Design review of a minibinder against a putative Se/S carrier protein

The target was a putative Se/S carrier protein-like domain-containing protein from Bacillota, or possibly one domain of it. Its site combined one face of a helix with neighbouring strands and loops. All structures and binding outcomes described here were computed, and none came from an assay.

Target sequence: MKEKQFGVITFKSTHYAIKGDLIFKEHNINYRTIPTPREITRSCGLAIKFDLEDTDLVRDIIEKNQLTVEGIFKLIKDDQGYKAEKLN

Starting binder, 66 residues: GEAELREFARALERLRDFPPSEARRRLVDLLEEAKGNPELSRAARIISRLAREYPDIDRFWRAIAQ

The binder's first helix lay against target T14, H15, I18 and K19. Its third helix ran from target I18, D21 and L22 to the strand bearing R32 and T33, and its last helix approached target P35, G45 and L46.

The first variant made E53S in the third helix, where the glutamate had formed a salt bridge with target R32. It was predicted to bind more weakly. Serine kept no steady contact, probably because a short, neutral side chain could not replace the charge pair.

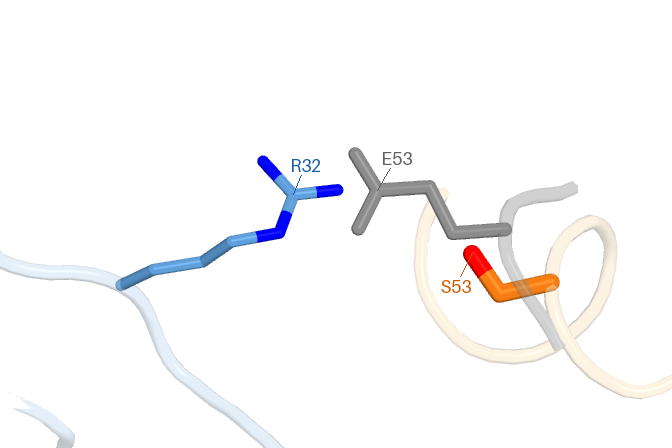
E53S beside target R32, with the old side chain gray, the new one orange and target residues blue. Here and below, any dashes link polar atoms that lie close in one sampled model; only those that persist from model to model count as bonds in the text.

The next variant combined A43L, R49T, E53D and A63Q. Binder A43 had grazed target I18 and L22, R49 and E53 had met target R32, and A63 had rested on target P35 and G45. The modelled interface deteriorated sharply. The binder could not be placed reliably, so no new contacts could explain the loss.

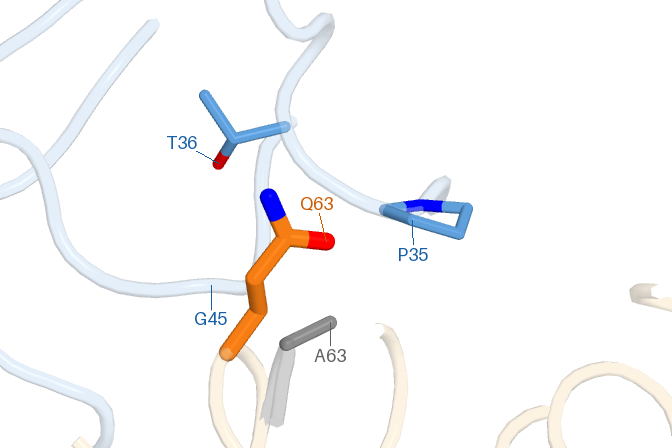
A63Q with target P35, T36 and G45.

A9L, R49Q, L50I and R59S came together. A9 had touched target T14 and H15, R49 had hydrogen-bonded to the target T33 backbone, L50 had covered target T33 and L46, and R59 had sat near target R38. This variant was expected to be a much weaker binder. Its position was uncertain, though disturbing both T33 partners may have contributed.

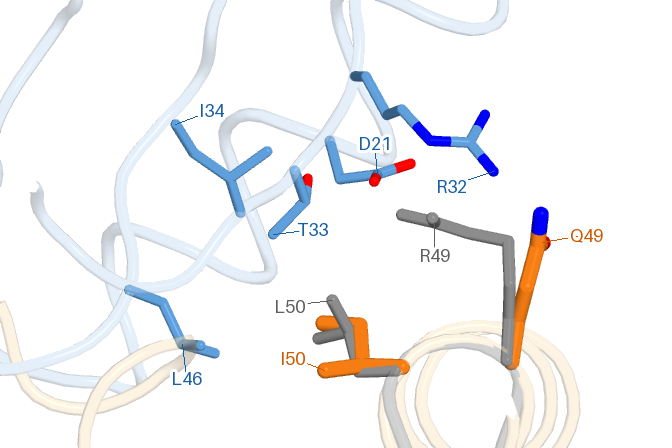
L50I and R49Q, laid onto the earlier design's pose, with target D21, R32, T33, I34 and L46.

Another variant carried E13K, R49H, E53T and A63S, replacing the glutamate that hydrogen-bonded to target T14, both partners of target R32 and the alanine against target G45. Predicted binding was far worse, with no dependable arrangement of the complex. Polar contacts may have failed on both sides of the site.

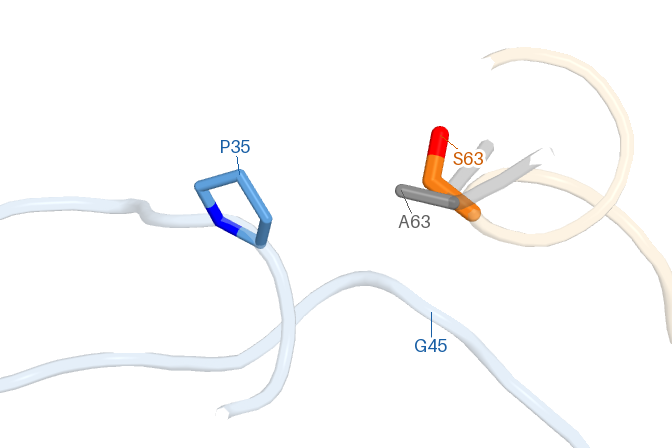
A63S with target P35 and G45.

E2Y, R6P, I46L and Y54F followed. E2 had bonded to target H15 and K19, R6 had touched target H15, I46 had lain against target D21 and L22, and Y54 against target P35. The variant was predicted to bind worse. P6, binder L46 and F54 all touched the target, but Y2 had no lasting contact. Losing E2's salt bridge and putting proline in a helix were both plausible costs.

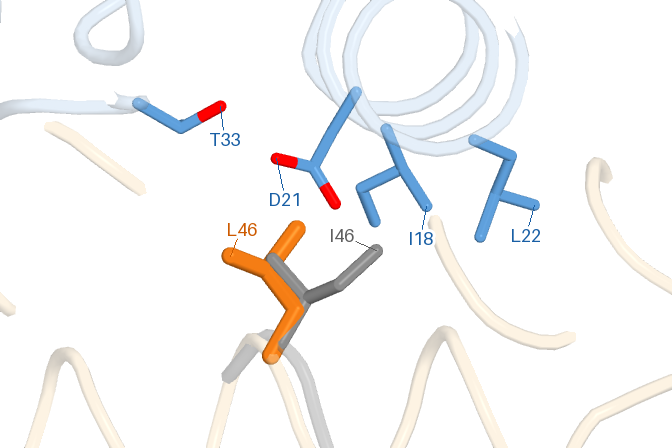
I46L among target I18, D21, L22 and T33.

E13K, A43S, L50I and E53K altered the binder residues beside target T14, I18, T33 and R32, respectively. Binding was predicted to be much weaker, and no trustworthy placement emerged. Lysine at 53 could have repelled target R32, but its effect was not isolated.

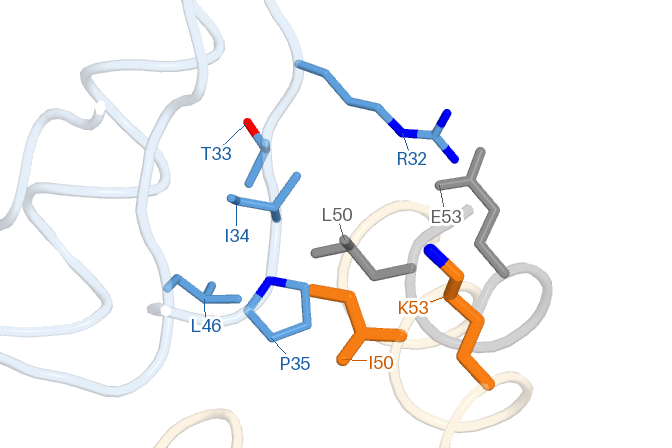
L50I and E53K with target R32, T33, I34, P35 and L46.

The next set was A9L, Y54M, R59F and Q66Y, at positions that had faced target T14 and H15, P35, R38 and C44, in that order. The modelled interface deteriorated. L9 reached target I18 and Y66 made a backbone hydrogen bond with target T14, but binder L5, F8 and E13 each lost a contact. The larger residue at 9 may have unsettled the first helix.

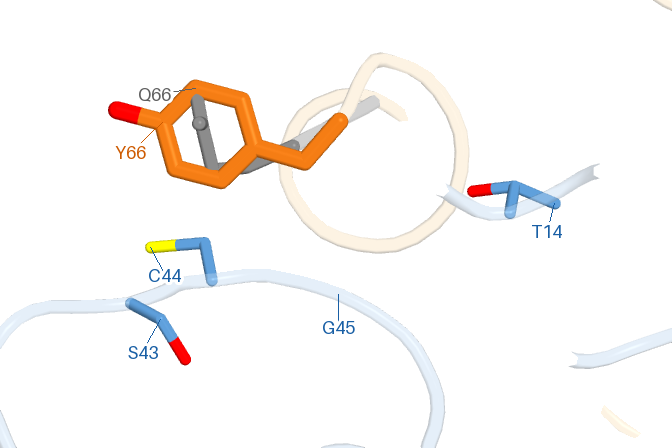
Q66Y with target T14, S43, C44 and G45.

Y54W alone enlarged the loop residue resting on target P35. Predicted binding was essentially unchanged, and the mutation was not kept. Tryptophan touched the same proline, suggesting that the larger ring added little.

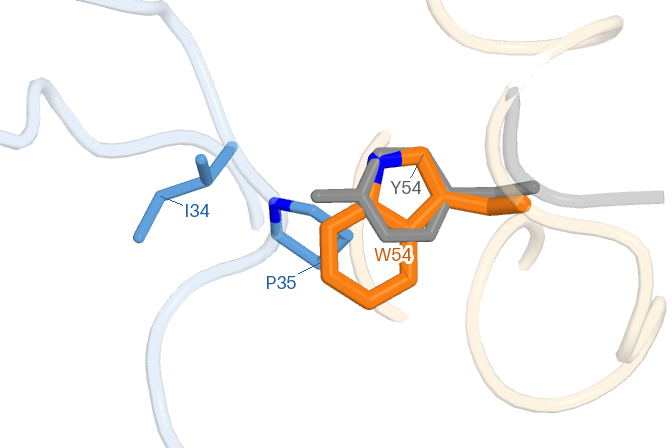
Y54W beside target I34 and P35.

I46T, I47F, S48F and R49L rewrote a turn of the third helix. I46 had touched target D21 and L22, I47 target I18, and R49 target R32 and T33, while S48 had no regular partner. The variant was expected to be a far weaker binder. Its placement was unresolved, leaving the cause unclear.

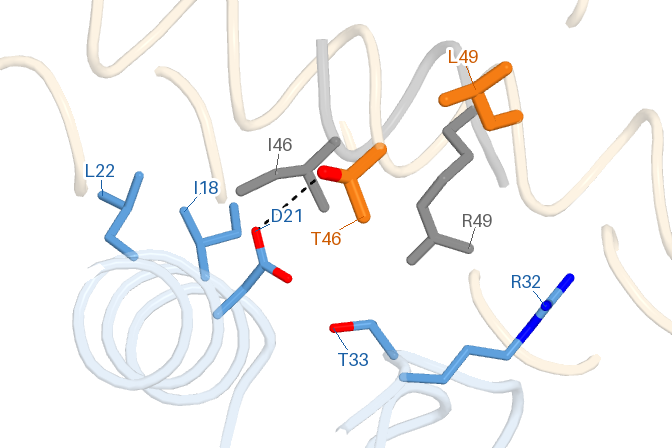
I46T and R49L with target I18, D21, L22, R32 and T33.

I57Q changed a loop residue with no steady target contact. The variant was predicted to bind more tightly and replaced the starting binder as the best design so far. Glutamine found no consistent partner either, and binder A63 lost its backbone hydrogen bond to target G45, so the contacts did not explain the gain.

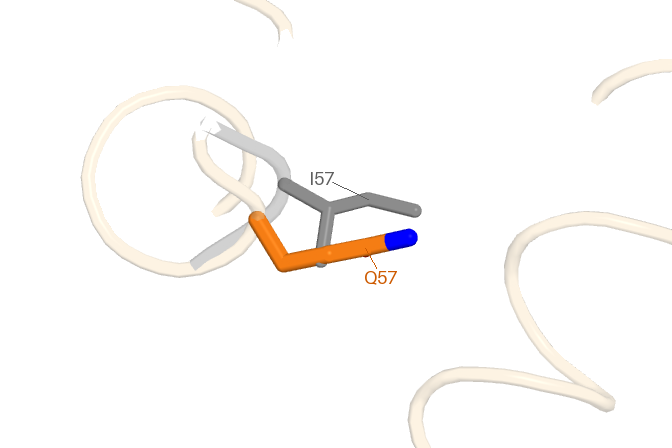
I57Q, with no target residue close enough to draw.

With Q57 in place, P55Y changed another loop residue that had not engaged the target. Predicted binding weakened. Tyrosine stayed unengaged, and binder E2 added packing against target H15. The proline may have helped to shape the loop.

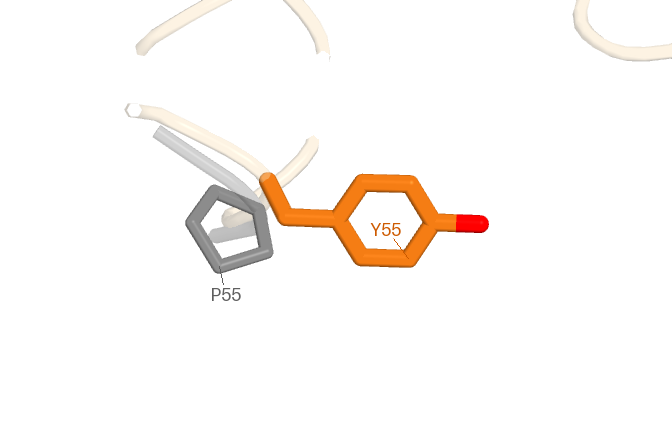
P55Y, with no target residue near enough to show.

I47F was then tried alone, replacing the isoleucine against target I18. This variant was predicted to bind worse. Phenylalanine reached target T14, I18 and L46, and binder R42 gained a salt bridge to target D21, but L50 left target T33. In these surroundings, the ring may have nudged the helix away from the strand.

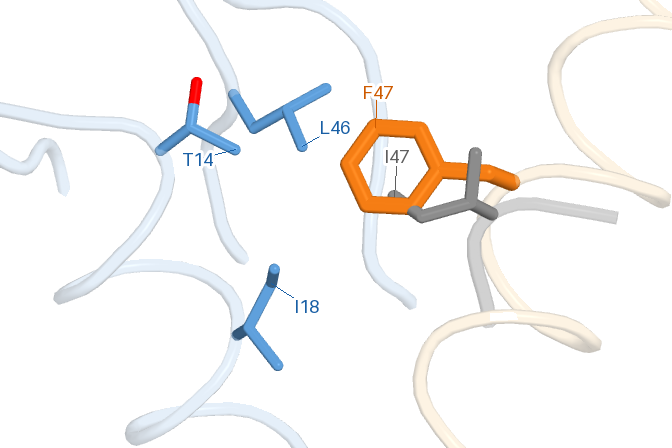
I47F with target T14, I18 and L46.

The next variant combined R26A and L27F in the second helix with I47F and S48K in the third. Of the old residues, only I47 had consistently touched the target, at I18. The modelled interface improved, and all four mutations joined Q57 in the best design so far. The binder shifted, setting F47 against target T14 and L46, E39 against target L22, and R42 within bonding reach of target D21 and Y31. Binder F8 left target I18, L50 left target T33, and E13 lost its bond to the target T14 backbone. Since I47F alone had been unfavourable, one or more companions probably accommodated the ring or helped independently.

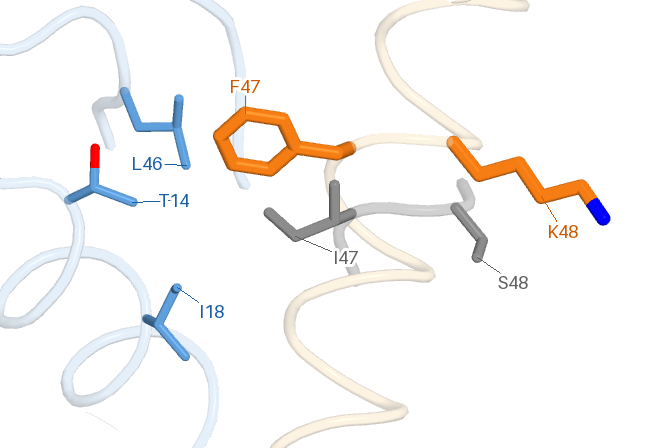
I47F and S48K with target T14, I18 and L46.

A11Q altered a first-helix position without a steady target partner. Expected binding stayed about level, and alanine was retained. Glutamine also made no lasting contact, which suggested a tolerant position.

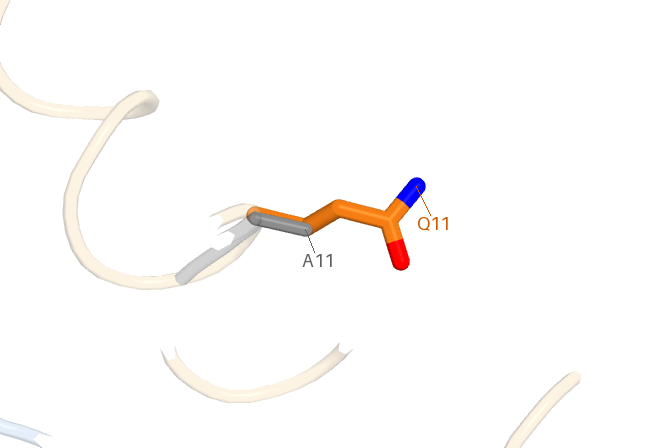
A11Q, with no target residue within drawing range.

F18L replaced a binder loop residue that had no regular contact with the target. The variant was predicted to bind far more weakly. The leucine gained no partner, while Q57 lost a backbone hydrogen bond with target R38 and W61 left target L46, both contacts present in the best design so far. F18 may have supported these residues through the binder's own fold.

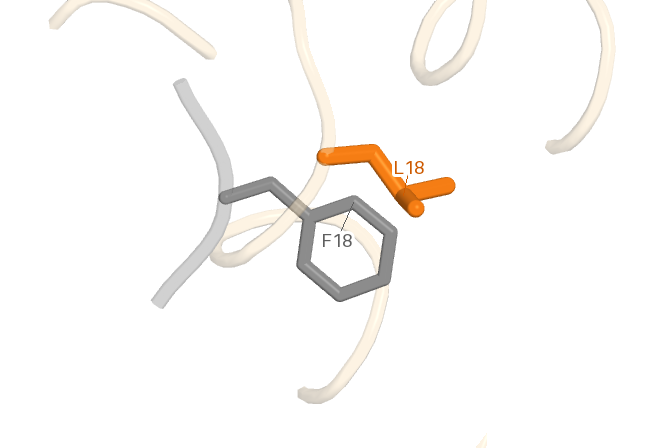
F18L, with no target residue close enough to appear.

E2D, F47L, L50I and Q57N were made together. E2 had engaged target H15 and K19, F47 target T14 and L46, L50 target I34 and P35, and Q57 target P35 and R38. The modelled interface deteriorated greatly. The binder shifted, and although D2 kept its polar bonds and I50 still packed, L47 only brushed the target and N57 lacked the R38 bond. New contacts from L5 and R59 accompanied losses at A9, E13 and E39. Shorter side chains plausibly loosened the fit, though no single mutation could be blamed.

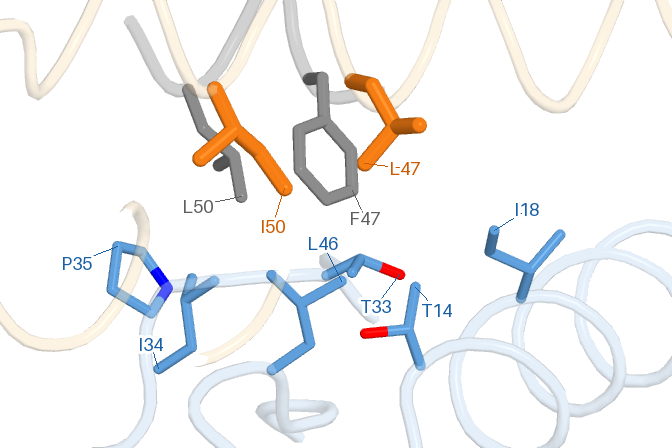
L50I and F47L with target T14, I18, T33, I34, P35 and L46.

The best design overall carried R26A, L27F, I47F, S48K and I57Q. It was predicted to bind far better than the starting binder, and its interface was modelled with confidence.

Final sequence: GEAELREFARALERLRDFPPSEARRAFVDLLEEAKGNPELSRAARIFKRLAREYPDQDRFWRAIAQ

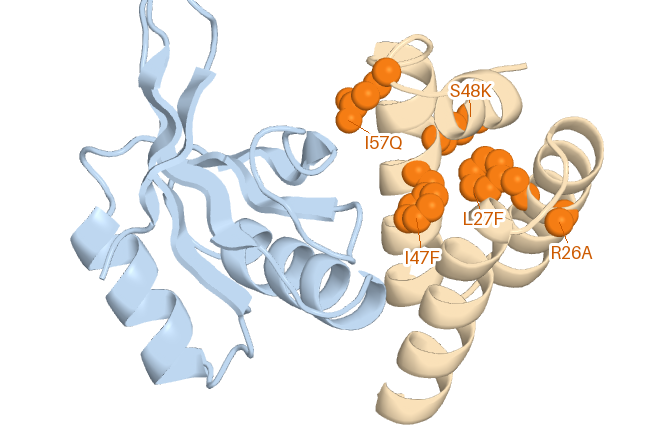
The final complex, with the target pale blue, the binder pale orange and side chains differing from the start as orange spheres.

The predictions favoured a binder spanning the target's helix and strand with complementary charges: glutamate at 2 for target H15 and K19, arginine at 42 for target D21 and Y31, and glutamate at 53 for target R32. Of these, only E53 was tested alone. Nonpolar side chains carried the packing, with L5 and A43 on target I18, A9 on target T14 and H15, I46 and L50 along the strand, an aromatic residue at 54 on target P35, and F47 and W61 on target L46. The predictions also favoured glutamine at 57 and keeping binder F18 and P55, although those two had no steady target contact. They argued against removing the charge at 53, introducing F47 without its accompanying mutations, and changing R49 or L50 alongside several other interface residues.